Client: A phenylalanine on one of the target's helices sits amid our nanobody's aromatic side chains. The target is a helix-turn-helix transcriptional regulator from Morganella morganii.

Target: MSLNQSDRMSLNKSAGALIRDLRKKKKISGEVLAGFVGVTQQQISRYERGETELTLGKLQEIAGFLGLSFWQFTDLLYSYHIKYINKK

Starting nanobody: QVQLQESGGGLVQAGGSLRLSCAASEHISSNNFEGWFRQAPGKEREFVAAIKLSDGTTYYADSVKGRFTISRDNAKRTQYLQMSSLKPEDTAVYYCAAFNNRPASDGGPIPFYWGQGTQVTVSS

Modelled complex:
Amino acid sequence: MSLNQSDRMSLNKSAGALIRDLRKKKKISGEVLAGFVGVTQQQISRYERGETELTLGKLQEIAGFLGLSFWQFTDLLYSYHIKYINKK
Amino acid sequence: QVQLQESGGGLVQAGGSLRLSCAASEHISSNNFEGWFRQAPGKEREFVAAIKLSDGTTYYADSVKGRFTISRDNAKRTQYLQMSSLKPEDTAVYYCAAFNNRPASDGGPIPFYWGQGTQVTVSS
Repeated sequence: MSLNQSDRMSLNKSAGALIRDLRKKKKISGEVLAGFVGVTQQQISRYERGETELTLGKLQEIAGFLGLSFWQFTDLLYSYHIKYINKK
Repeated sequence: QVQLQESGGGLVQAGGSLRLSCAASEHISSNNFEGWFRQAPGKEREFVAAIKLSDGTTYYADSVKGRFTISRDNAKRTQYLQMSSLKPEDTAVYYCAAFNNRPASDGGPIPFYWGQGTQVTVSS
């Protein structure tokens, strides 16, 4: 299946939005997550807005502090991204 | 195998204070953080407080800032959660935790060491 490029949300933005949603459900502030991950709060904000690339290792680290394995996060990410683009 | 032992939970009136303790059975050289999570019936386990072992930096959930204080006695391998101005909404099982920022090599979750939990009940 092929999607129109103008109708796509970047996977980076979907991953960032999912991180933010999971973080808020766990009652973890951006400041606290930044402290756990070893980055600045501004960097967490950039990740959450999809404004910078996440390496697989960093993604695994973030997902882990949110209570997920890397594989659980990628499963959620797939569903989250597909739901978002189908909504458009 | 590392074991975490909580103590200090109980029943307290609103506005009161409690001090929770969590002792580790042995040194965990790979851990970067120690902290507390809590779980009320029917709710997800949520973050309360943490301390970074390398520099003593503390982190708190917004709901407990200004009321709870986490600290650590490195010689005793014991962390403490001083809870003040307690509210009925603080009623939960409190779990101490020890963890690091290094995920499992197989893609699994970050391995947390958990205590067994101690009940804190705040009556109105």

Consultant: That is target F36, numbering each chain sequentially rather than by antibody convention. Binder F33, F47, A50 and F99 surround it. All structures and binding effects here are computed from models, not measured.

Client: Would F33→L + D106→N strengthen the grip? In CDR1, F33 touches target F36, while D106 in CDR3 has a backbone hydrogen bond to target W71.

Consultant: No, the predicted grip is far weaker, with no reliable pose. Losing either the ring or the charge could be responsible.

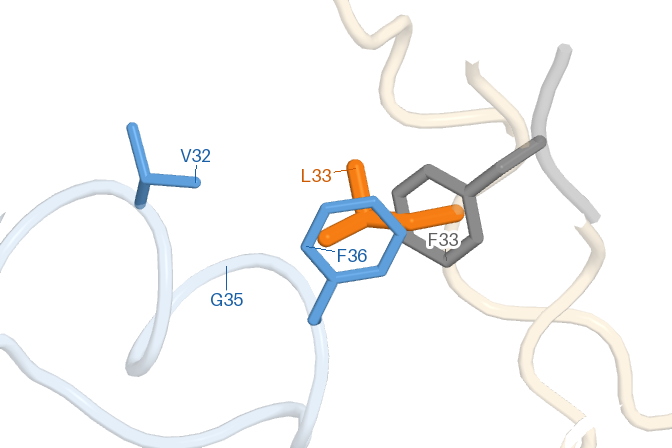
F33→L beside target V32, G35 and F36, with the old side chain gray, the new orange and the target blue. Here and below, any dashes link polar atoms that lie close in one sampled model; some don't hold up in repeat predictions, and the text doesn't count them.

Client: Does A104→L + G108→F enhance affinity? In CDR3, A104 has a backbone hydrogen bond to target Q60, and G108 grazes target Q60 and S69.

Consultant: No, expected affinity falls sharply, and the candidate has no convincing placement. The loop may lack room for this much bulk.

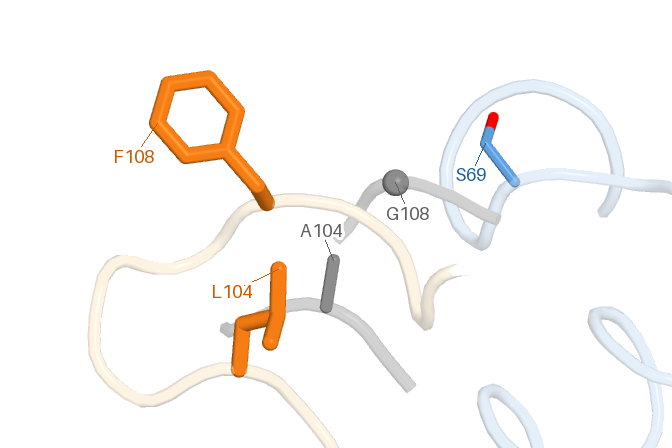
A104→L + G108→F overlaid on the earlier pose, near target S69.

Client: How does Y59→A + N101→R fare? Y59 in CDR2 rests on target V32 and G35, and N101 in CDR3 on target F65.

Consultant: Far worse in the prediction. Without a dependable pose, contacts cannot say which change matters.

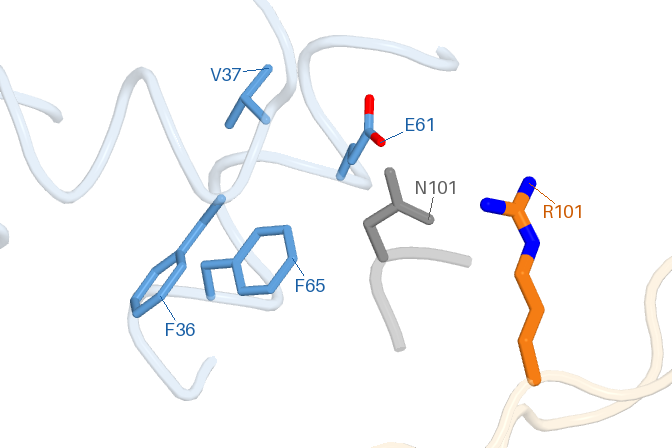
N101→R overlaid on the earlier pose, near target F36, V37, E61 and F65.

Client: What does N101→K alone, at that contact with target F65, do to the bound state?

Consultant: The modelled complex is greatly destabilised and its geometry uncertain. A long, charged side chain probably suits this largely hydrophobic spot poorly.

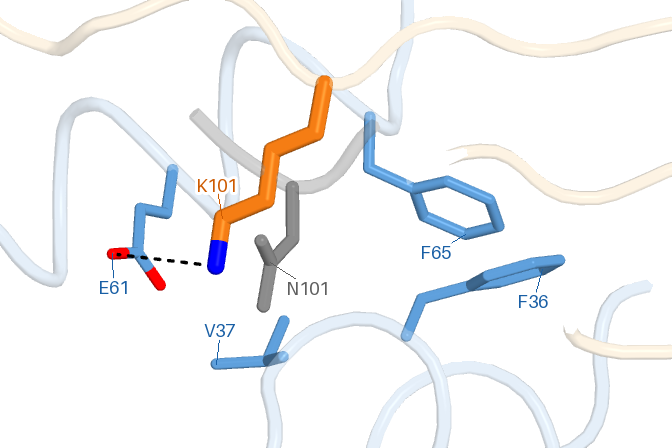
N101→K beside target F36, V37, E61 and F65.

Client: Would N101→G + F112→Y tighten binding? N101 leans on target F65, and F112, also in CDR3, brushes target G64.

Consultant: Yes, predicted binding strengthens, and this candidate becomes the template for further changes. G101 only skims target E61 and F65, while Y112 hydrogen-bonds to that F65's backbone. Glycine may relieve crowding and the hydroxyl may add an anchor, but their contributions cannot be separated.

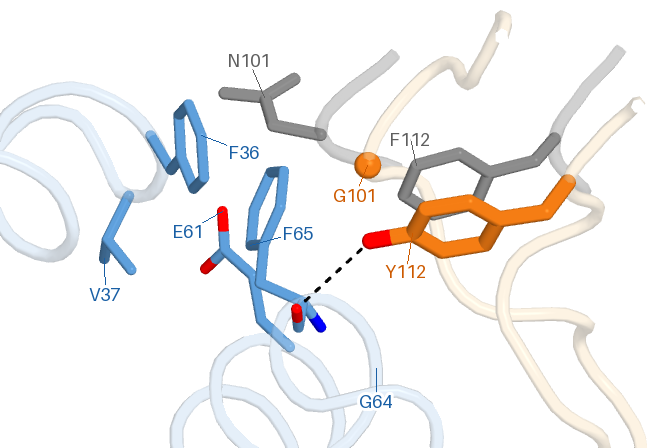
N101→G + F112→Y beside target F36, V37, E61, G64 and F65.

Client: Does G108→D + Y112→F improve affinity over this template? G108 lightly touches target Q60, S69, F70 and W71, and Y112 bonds to target F65's backbone.

Consultant: No, computed affinity is much diminished, with no trustworthy pose. Phenylalanine lacks the bonding hydroxyl, and aspartate may strain the loop.

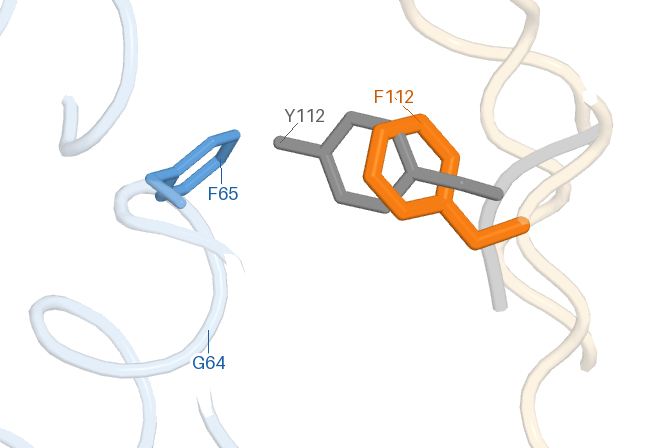
Y112→F overlaid on the earlier pose, near target G64 and F65.

Client: How does G107→N + Y112→E compare? G107 bonds backbone to backbone with target F70, and Y112 holds target F65's backbone.

Consultant: It is predicted to fare much worse, and no clear binding mode emerges. Both backbone attachments may be disturbed.

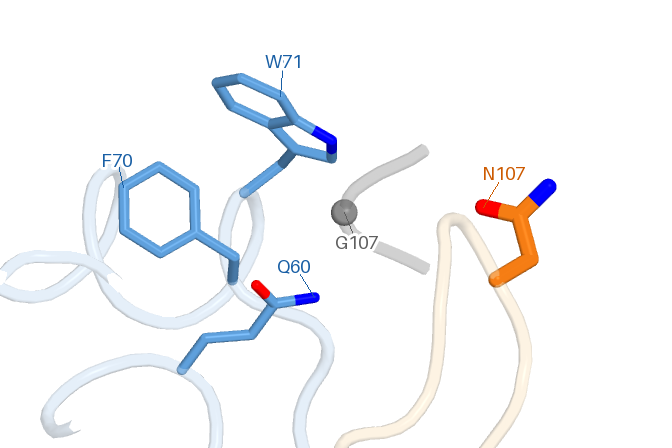
G107→N overlaid on the earlier pose, near target Q60, F70 and W71.

Client: What is the impact of Y59→R? The template's tyrosine lies across target V32, G35 and F36.

Consultant: The computed bound state is strongly destabilised, leaving the placement unresolved. Flexible, charged arginine is probably a poor substitute for a ring on this nonpolar surface.

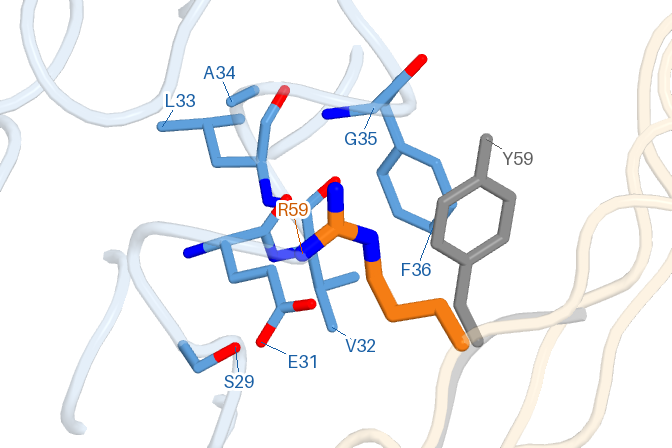
Y59→R overlaid on the earlier pose, near target residues including E31, V32, G35 and F36.

Client: Would I110→T strengthen the hold? This CDR3 isoleucine sits against target G64 and F65.

Consultant: Yes, the predicted hold is stronger, so the change joins the template. T110 keeps target G64 but gives up F65, and binder G107 gains a backbone hydrogen bond to target W71. A smaller branched residue may let the loop settle more favorably.

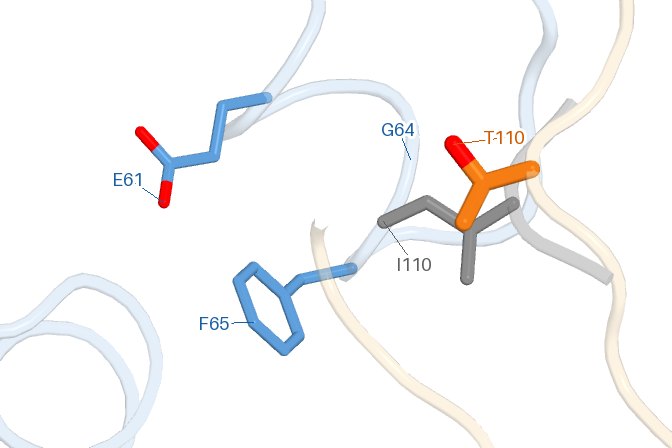
I110→T beside target E61, G64 and F65.

Client: Does F33→Y raise affinity? F33 now contacts both target F36 and F65.

Consultant: No, predicted affinity drops steeply, without a credible pose. The only addition is a hydroxyl, which may be costly to bury between hydrophobic rings.

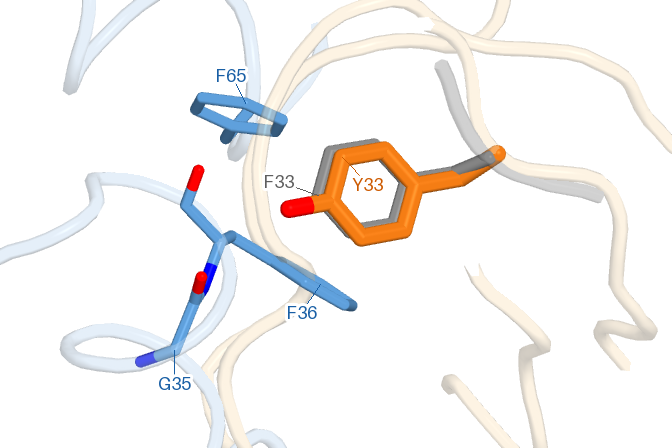
F33→Y overlaid on the earlier pose, near target G35, F36 and F65.

Client: How does G101→S fare? The glycine hardly reaches target E61 and F65.

Consultant: Far worse, by prediction. Serine meets target F65, but binder Y59 loses target F36. Even a small side chain here may shift the binder off its best seating.

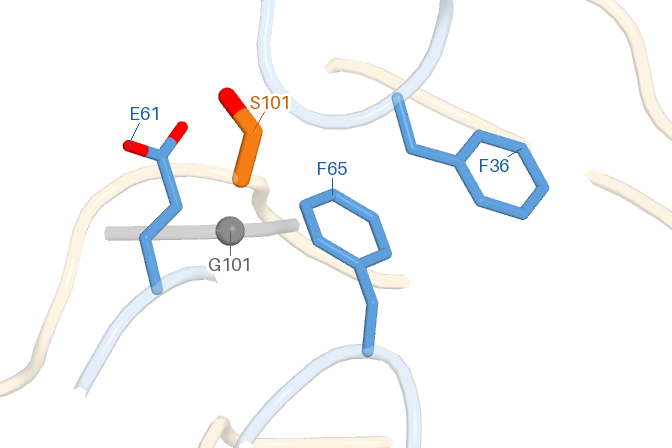
G101→S beside target F36, E61 and F65.

Client: How would you characterise G107→Q? The glycine's backbone bonds to target F70 and W71.

Consultant: The modelled complex is severely destabilised. Q107 finds no lasting contact. Binder A104 and D106 lose their bonds to target Q60 and W71, and binder T110 leaves target G64. The loop's shape probably depends on glycine's backbone freedom.

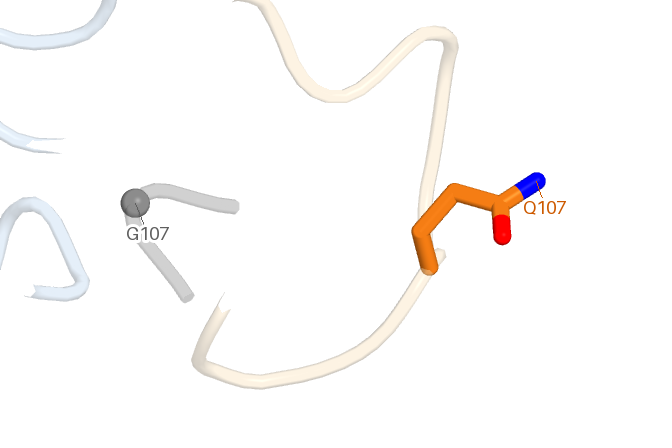
G107→Q with the old binder overlaid on the new pose, and no target residue close enough to draw.

Client: Would Y59→L improve the grip where tyrosine covers target V32, G35 and F36?

Consultant: No, the expected grip is much weaker. Leucine retains target G35 and F36 but misses V32, and binder E44 loses target K25. Hydrophobicity alone seems insufficient without the ring's breadth.

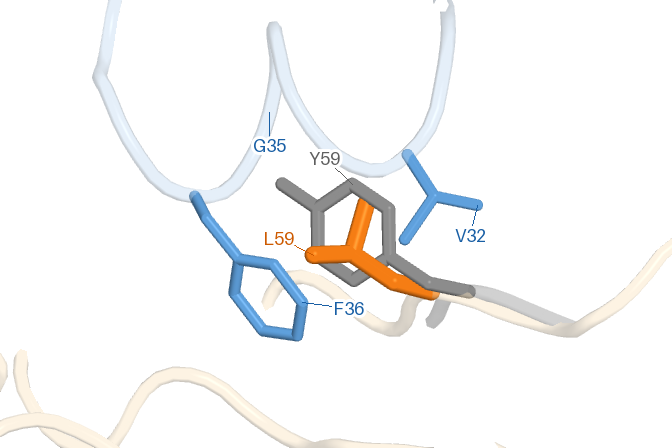
Y59→L beside target V32, G35 and F36.

Client: Does P109→L enhance affinity? This CDR3 proline rests on target S69.

Consultant: No, computed affinity is greatly reduced. Leucine contacts target Q60 instead, and binder Y112 settles against target F65. However, binder D106 and G107 lose their bonds to target W71 and F70 respectively, and binder F99 leaves target F36. Proline likely braces the loop.

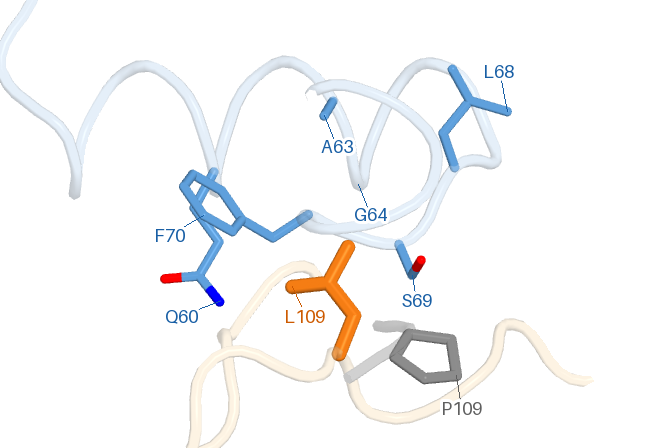
P109→L beside target Q60, A63, G64, L68, S69 and F70.

Client: How does A50→G + P103→S compare? A50 in CDR2 touches target F36, and P103 in CDR3 touches target Q60 and E61.

Consultant: It is predicted to fare worse. G50 has no stable contact, and S103 moves to target G57. Binder K52 gains a hydrogen bond to target G35's backbone, but binder F47 and Y59 lose target F36, and binder K65 loses its salt bridge with target E31. Either change might loosen the fit.

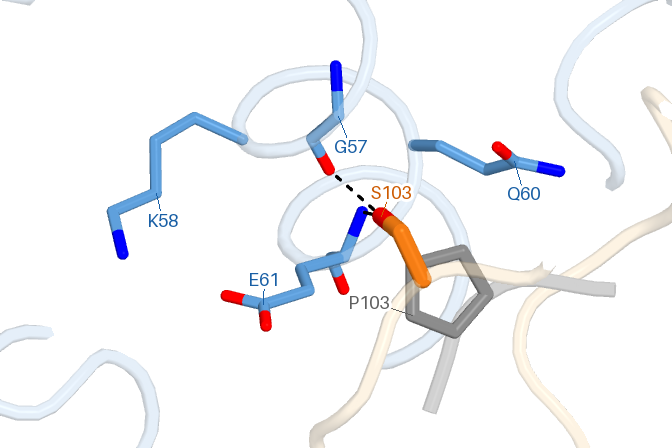
P103→S beside target G57, K58, Q60 and E61.

Client: What does F99→Y do to the bound state? This CDR3 ring spans target F36 and F65.

Consultant: It destabilises the predicted complex. Y99 contacts target G64 and F65 but leaves F36, while binder Y112 gains packing against target F65. Accommodating the hydroxyl may displace the ring.

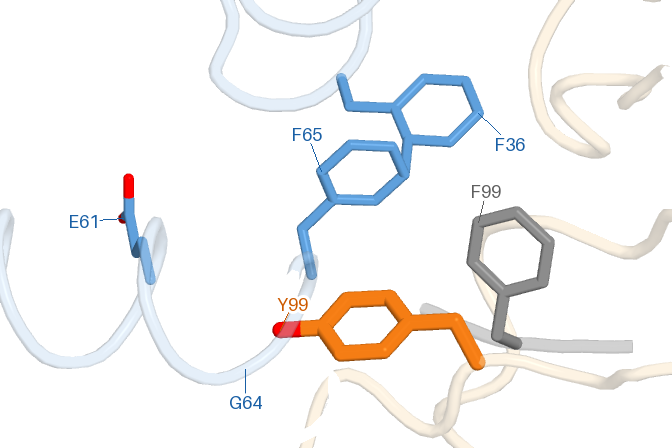
F99→Y beside target F36, E61, G64 and F65.

Client: Which design is best overall?

Consultant: The template carrying N101→G + I110→T + F112→Y. Its predicted binding is far better than the starting design's, with moderate confidence in the interface.

Final sequence: QVQLQESGGGLVQAGGSLRLSCAASEHISSNNFEGWFRQAPGKEREFVAAIKLSDGTTYYADSVKGRFTISRDNAKRTQYLQMSSLKPEDTAVYYCAAFNGRPASDGGPTPYYWGQGTQVTVSS

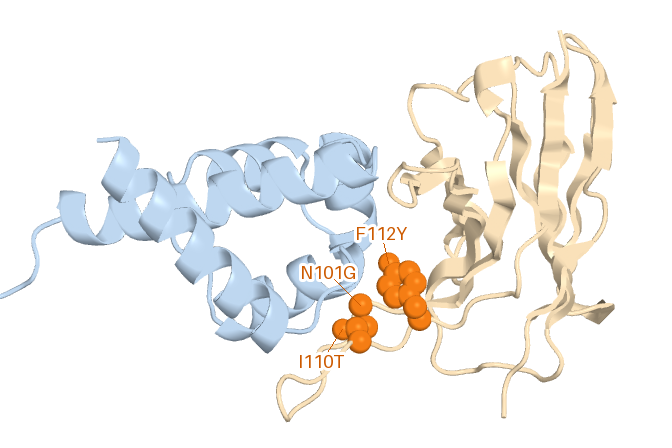
The final complex, with the target pale blue, the binder pale orange and side chains differing from the start as orange spheres.

Client: What does this target want from a binder?

Consultant: The predictions favor nonpolar, mostly aromatic cover over target V32, F36 and F65. That means phenylalanine rather than tyrosine at binder 33 and 99, and tyrosine rather than leucine or arginine at 59. Binder F47, A50 and the K65 salt bridge also contribute contacts, though none is tested alone.

They also favor a CDR3 shaped for backbone hydrogen bonds with target Q60, F70 and W71, keeping glycine at binder 101 and 107, proline at 109 and threonine at 110. Binder Y112 offers a hydroxyl to target F65's backbone, though its benefit is not isolated. Avoid adding side chains at those glycines, replacing that proline, or putting charges or extra hydroxyls into the aromatic cluster.